# Side-chain replacements in a minibinder against TusB

The starting design was a 73-residue minibinder that sat with a strand against the C-terminal strand of its target and a helix against the neighboring helical face. The target was TusB, a sulfurtransferase complex subunit from Gammaproteobacteria.

Target sequence: MILHTVNKSPQNPALKTCLRVAAKDSAILLIEDGVYAALEGTELEGLRDHQVYALAPDVKARGILDKLSSQITLVDYAGFVVLTEQYDCVQSWY

Starting binder sequence: GPPVAYNGLLAAHPELGELVLKRRGEVYYYLAPSAEEARRVARRMANEPVPGARRISREEAVRRLEEISALRQ

On the strand side, binder N7 paired its backbone with target V90, and the backbone of binder L9 hydrogen-bonded to target S92. Binder L10 and K22 both leaned on target T84 and V90. The binder's second helix covered target Y77, A78, F80 and V81, flanked by salt bridges from binder R58 to target E85 and from binder R72 to target E32.

All structures and outcomes here were computed rather than measured, with each effect judged by comparing predicted interfaces. Each variant was built on, and compared with, the best design so far, called the working design.

## L9->F

Binder L9, in a loop, hydrogen-bonded to target S92 through its backbone. Phenylalanine here was predicted to impair binding. The variant could not be placed reliably on the target. Since a backbone bond does not require leucine, the trouble may have been the bulk of the ring.

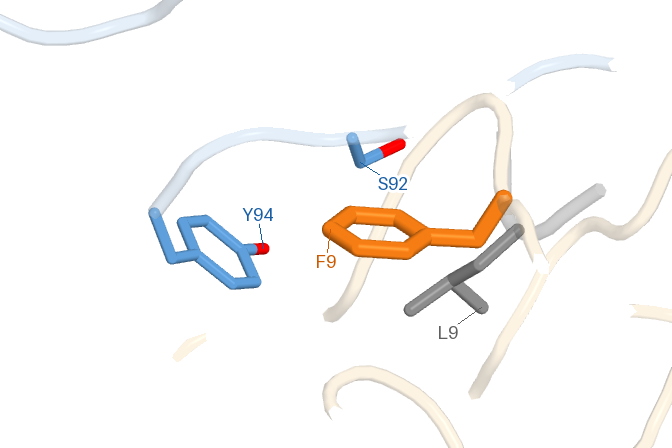
Binder L9->F beside target S92 and Y94, with the old side chain in gray, the new one in orange and target residues in blue. These views use one predicted model apiece and draw its polar contacts as dashes; only those that persist from model to model count as bonds in the text.

## A61->L + R72->Y

Both replacements lay in the binder's second helix, where A61 touched target V81 and R72 formed a salt bridge with target E32. The pair came out behind in the prediction, with no dependable pose. Tyrosine could not supply the positive charge, and leucine may have crowded a spot sized for alanine, but the two effects could not be separated.

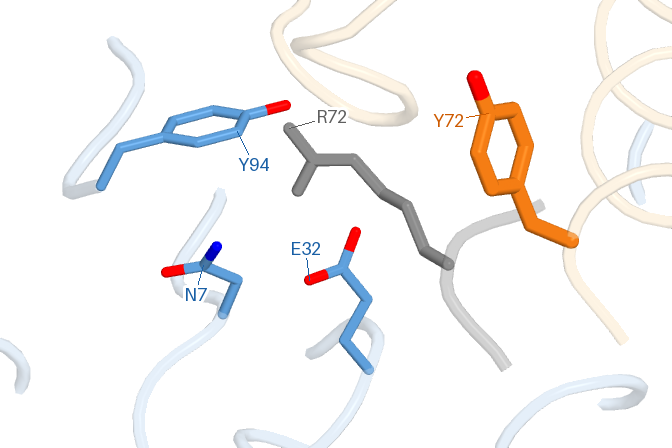
Binder R72->Y, with the variant laid onto the earlier design's pose, near target N7, E32 and Y94.

## R58->L

Binder R58, in the same helix, rested on target V81 and paired with the carboxylate of target E85. Predicted affinity was lower with leucine, and the binding mode became uncertain. Leucine could in principle still meet a valine, so the missing charge and reach were the likelier cause.

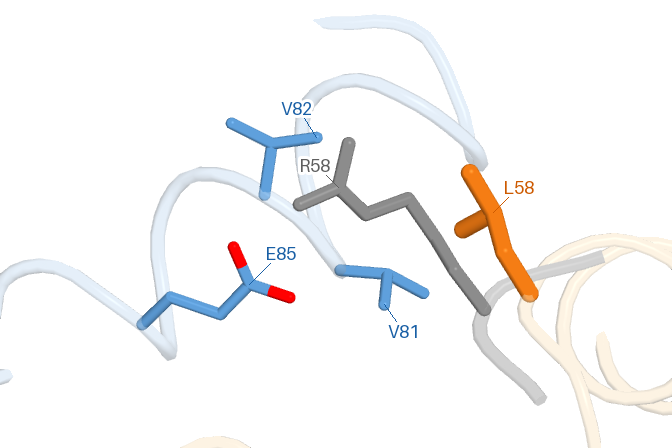
Binder R58->L with target V81, V82 and E85.

## G8->F

Binder G8, a loop residue, only grazed target V90. Giving it a phenyl ring was computed to be strongly unfavorable. No well-defined complex emerged. Glycine lets a chain approach closely and bend in ways other residues resist, and either property may have been needed here.

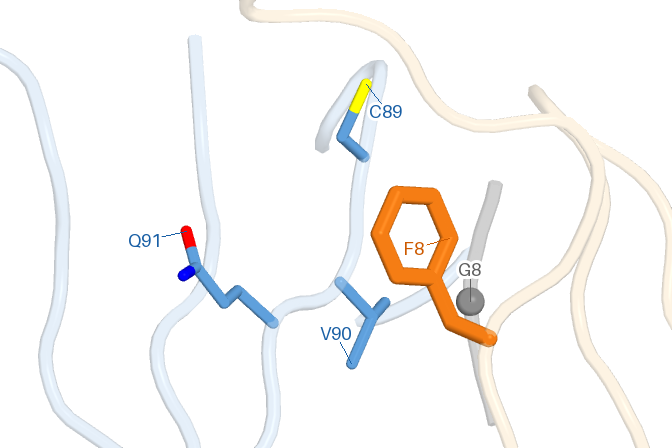
Binder G8->F next to target C89, V90 and Q91.

## L9->W + L65->W

Tryptophan replaced two binder leucines: L9, with its backbone bond to target S92, and the helical L65, which lay against target Y77 and F80. Predicted binding was greatly reduced, and the variant had no trustworthy placement. Oversized rings were a plausible cause, in keeping with L9->F, though neither replacement could be blamed alone.

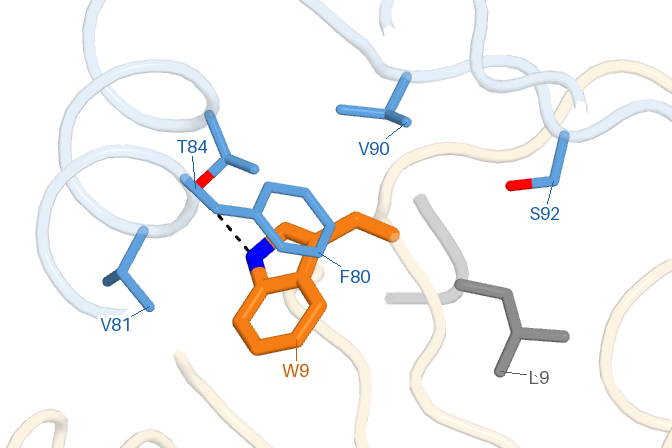
Binder L9->W with target F80, V81, T84, V90 and S92.

## K22->G + E66->N

Binder K22, on the third strand, hydrogen-bonded to the backbone of target T84 and Y87 and touched T84, C89 and V90. Binder E66, in the second helix, lay against target Y77. Shortening both was predicted to impair binding. The new contacts could not be read with confidence. Glycine removed the entire lysine side chain and may have loosened the strand, but the share due to asparagine was unknown.

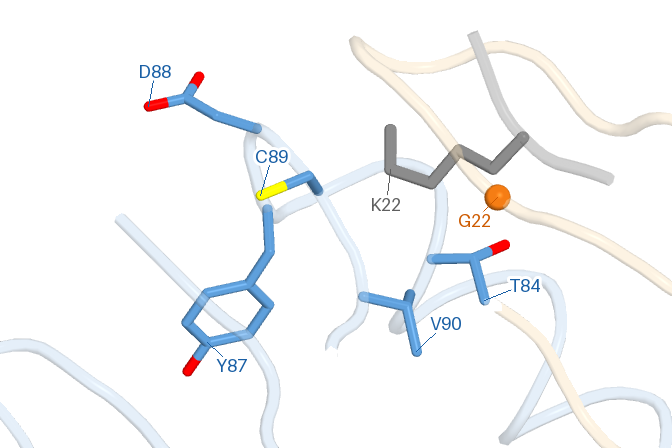
Binder K22->G among target T84, Y87, D88, C89 and V90.

## A12->R

Binder A12, on the second strand, had no consistent contact with the target. Arginine here was predicted to improve binding, and this variant replaced the starting sequence as the working design.

R12 lay against Y94, the target's terminal residue, and made a backbone hydrogen bond to it. Elsewhere, binder P3 gained contacts with target P13, A14 and T17, while binder K22 lost its bond to target Y87 and its contacts with C89 and V90. Arginine's long chain and flat guanidinium suit an aromatic neighbor, and the wider changes suggested that the binder had settled toward the end of the target strand.

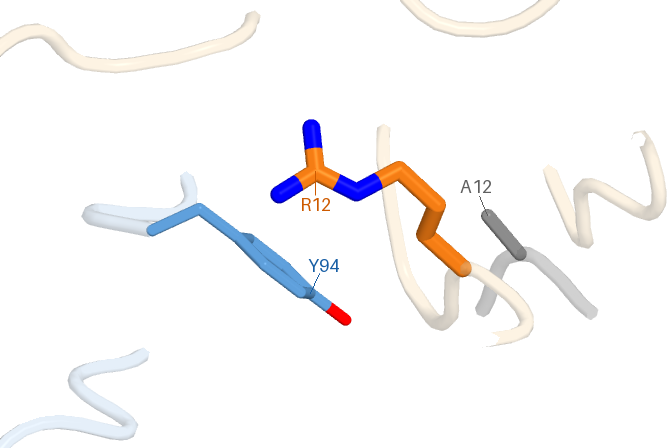
Binder A12->R beside target Y94.

## G8->V

In the new working design, binder G8 shared a main-chain hydrogen bond with target V90. The valine variant came out far behind in the prediction and lacked a reliable pose. A side chain that branches so near the backbone probably interfered with the close approach of the two chains.

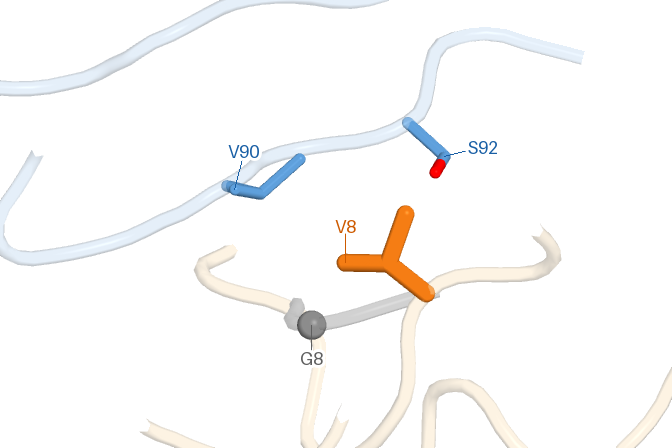
Binder G8->V with target V90 and S92.

## R12->P

Proline replaced binder R12, which had both touched and hydrogen-bonded to target Y94. Predicted affinity was much lower. No convincing complex remained to inspect. Proline lacks both the long side chain and a backbone NH, and it fits poorly in strands, so it may have disturbed the local fold along with the contact.

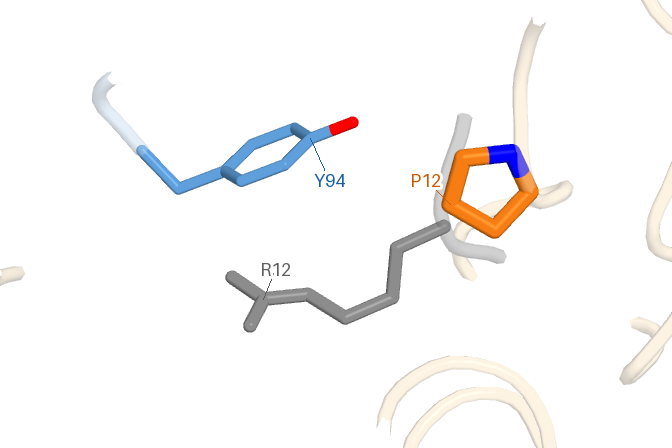
Binder R12->P beside target Y94.

## G8->I

This variant put isoleucine at binder G8, the backbone partner of target V90. Predicted binding was sharply reduced, with the pose unresolved. Phenylalanine, valine and isoleucine had now fared alike, which suggested a need for glycine's small size or flexibility that added hydrophobic surface could not offset.

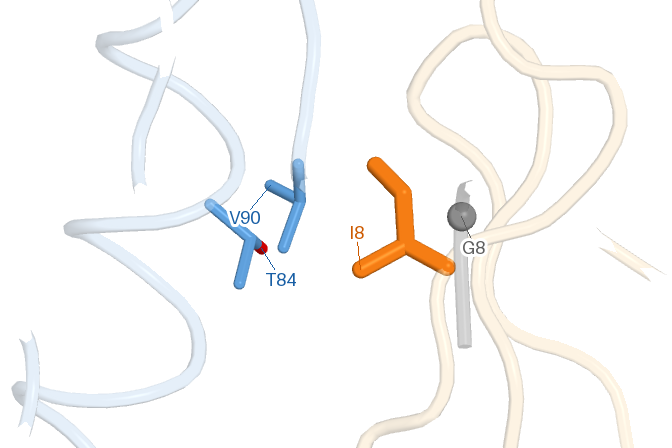
Binder G8->I near target T84 and V90.

## P3->M

Binder P3, in the N-terminal loop, nestled against target P13, A14, T17 and W93. The change to methionine was computed to be highly unfavorable.

M3 made no lasting target contact. Binder A5 also lost target W93, and binder Y6 lost both its backbone pairing with target S92 and its contact with Y94, although binder K22 regained target V90. The compact, rigid proline had probably pinned the start of the binder strand, and a flexible replacement let that segment peel away.

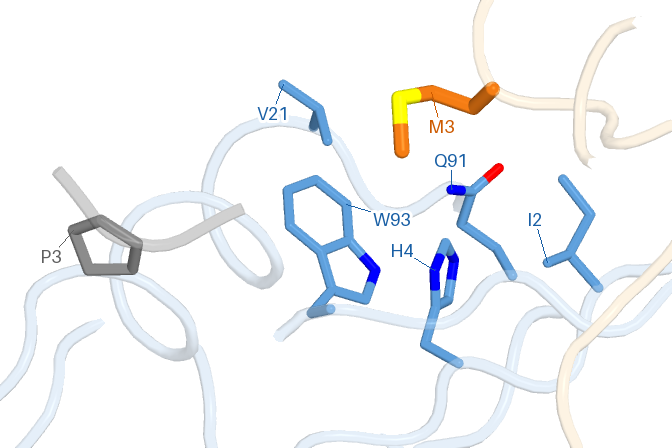
Binder P3->M, with the old binder laid onto the new pose, near target I2, H4, V21, Q91 and W93.

## V27->F

Binder V27, on the fourth strand, made no regular contact with the target. With phenylalanine, predicted affinity was higher, and the replacement joined R12 in the working design.

F27 lay against target V81 and E85, and binder A5 picked up a contact with target Q91. The ring apparently spanned a gap that valine could not, covering a nonpolar side chain and perhaps the aliphatic stem of the glutamate on the target helix.

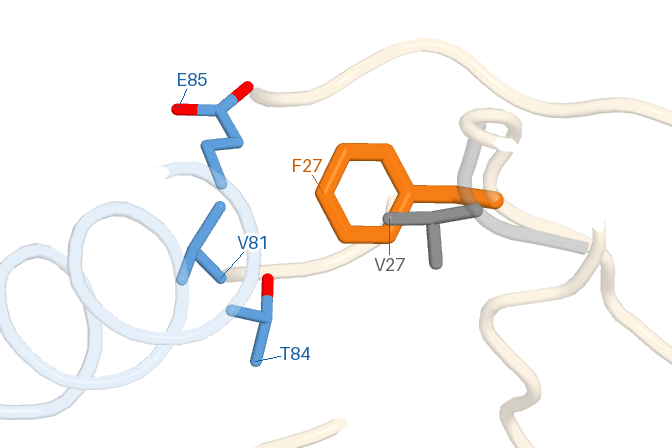
Binder V27->F facing target V81, T84 and E85.

## P2->A + E26->G

Neither binder P2, in the N-terminal loop, nor binder E26, on the fourth strand, engaged the target consistently. The double variant came out ahead in the prediction, and both replacements were carried forward.

The new residues made no stable target contacts either. Binder A5 and N7 lost their interactions with target Q91, and binder K22 lost its hydrogen bond to the backbone of target T84. The contacts did not explain the gain, and neither replacement was tested alone.

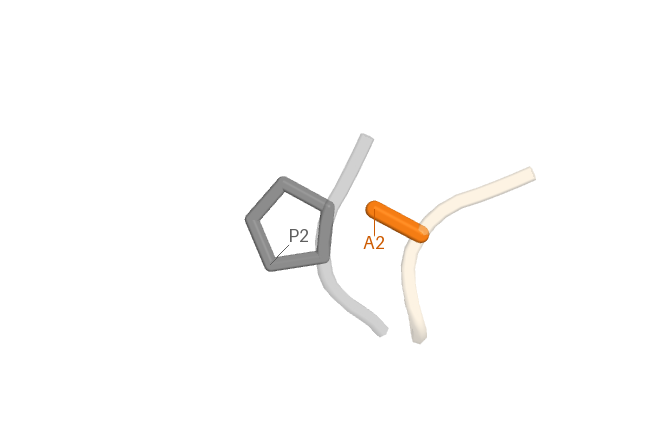
Binder P2->A, with no target residue near enough to be drawn.

## Y6->R

Binder Y6, on the first strand, paired its backbone with target S92 and rested against target Y94. Arginine was predicted to impair binding severely.

R6 kept both interactions, so the visible changes lay elsewhere. Binder V4 gained target Y94 and binder L21 gained target T84, but binder K22 lost target T84 and E85, and binder F27 lost target V81. Binder R12 also came near the like charge of target K8. Tyrosine may have held the binder in an orientation that served the strand and the helical face together.

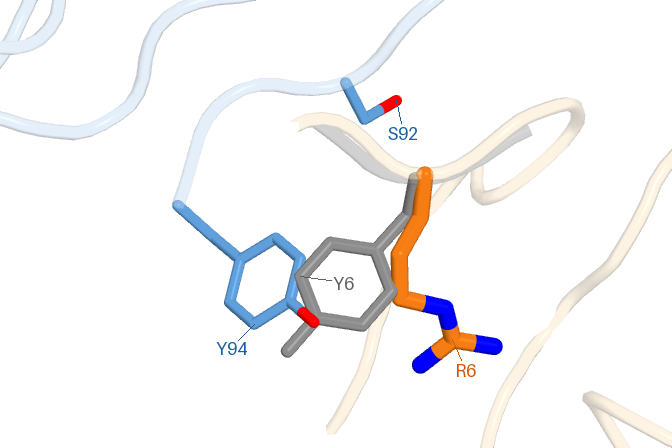
Binder Y6->R alongside target S92 and Y94.

## K22->L + F27->L

Leucine replaced binder K22, which touched target T84 and E85, and binder F27, which touched target V81 and E85. This variant fell far behind in the prediction and could not be positioned with any certainty. Losing a positive charge near the glutamate, losing the ring's reach, or both could have been responsible.

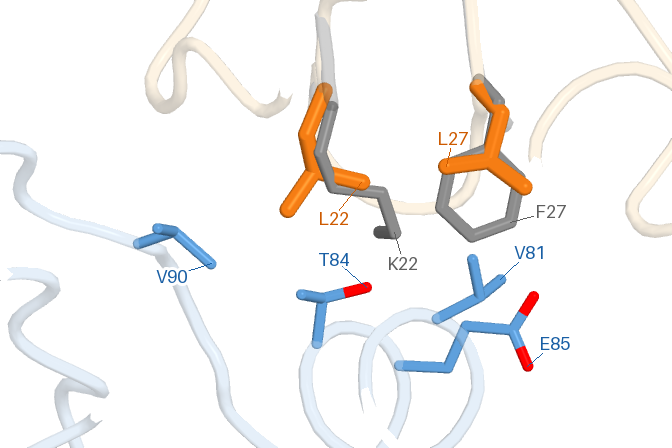
Binder K22->L + F27->L with target V81, T84, E85 and V90.

## F27->Y

This replacement added a hydroxyl to binder F27, whose ring covered target V81 and E85. Predicted binding was greatly reduced.

Y27 kept both contacts and added hydrogen bonds to target T84, E85 and the backbone of V81, while binder K22 lost its contact with target E85. The new bonds may not have repaid the cost of stripping water from the hydroxyl and displacing the lysine, though the contacts alone did not account for so large a drop.

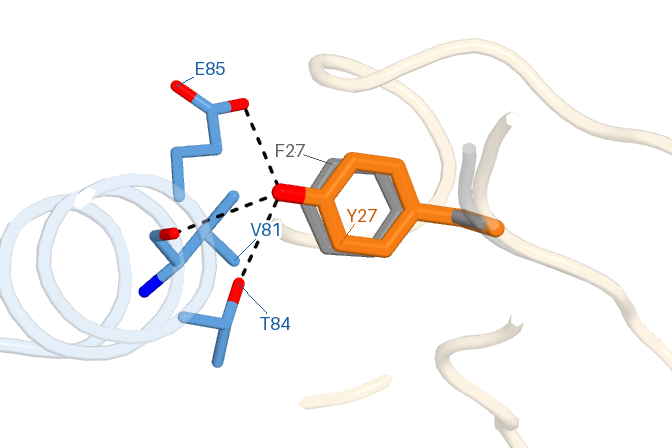
Binder F27->Y against target V81, T84 and E85.

## A12->R + V27->F + P2->A + E26->G

The best design overall carried these four replacements. It came out far ahead of the start in the prediction, and its interface was modelled with confidence.

Final binder sequence: GAPVAYNGLLARHPELGELVLKRRGGFYYYLAPSAEEARRVARRMANEPVPGARRISREEAVRRLEEISALRQ

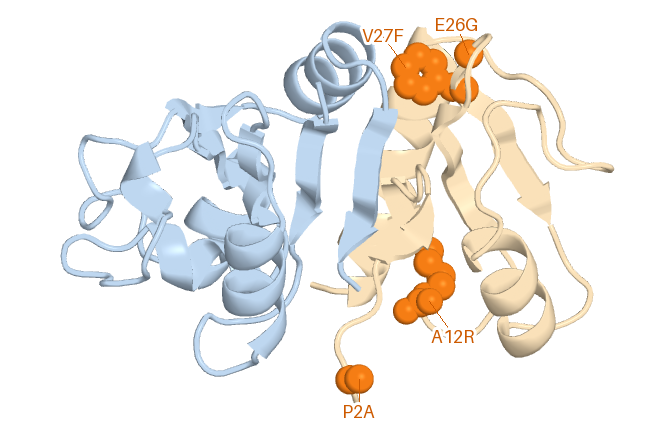
The whole final complex, with the target in pale blue, the binder in pale orange and the side chains that differ from the start as orange spheres.

The predictions favored a binder that ran along the target's C-terminal strand, pairing the backbones of binder V4, Y6 and G8 with target Y94, S92 and V90. Around that pairing they favored proline at binder position 3 against target P13, A14, T17 and W93, glycine at 8, leucine at 9, and tyrosine at 6 and arginine at 12 against target Y94.

On the helical face, the favored design covered target Y77, A78, F80, V81 and T84 with the nonpolar binder residues L10, F27, V62 and L65, although L10 and V62 were never varied. Positive side chains bordered that patch, with binder K22 and R58 near target E85 and binder R72 at target E32. Of these three, only R58 was tested alone.

The predictions argued against bulky or branched residues at binder position 8, aromatic rings at 9, methionine at 3, arginine at 6, proline at 12 and leucine in place of the charge at 58. At position 27 they favored a plain phenyl ring, long enough to reach the target helix and without a hydroxyl, even one that made extra hydrogen bonds.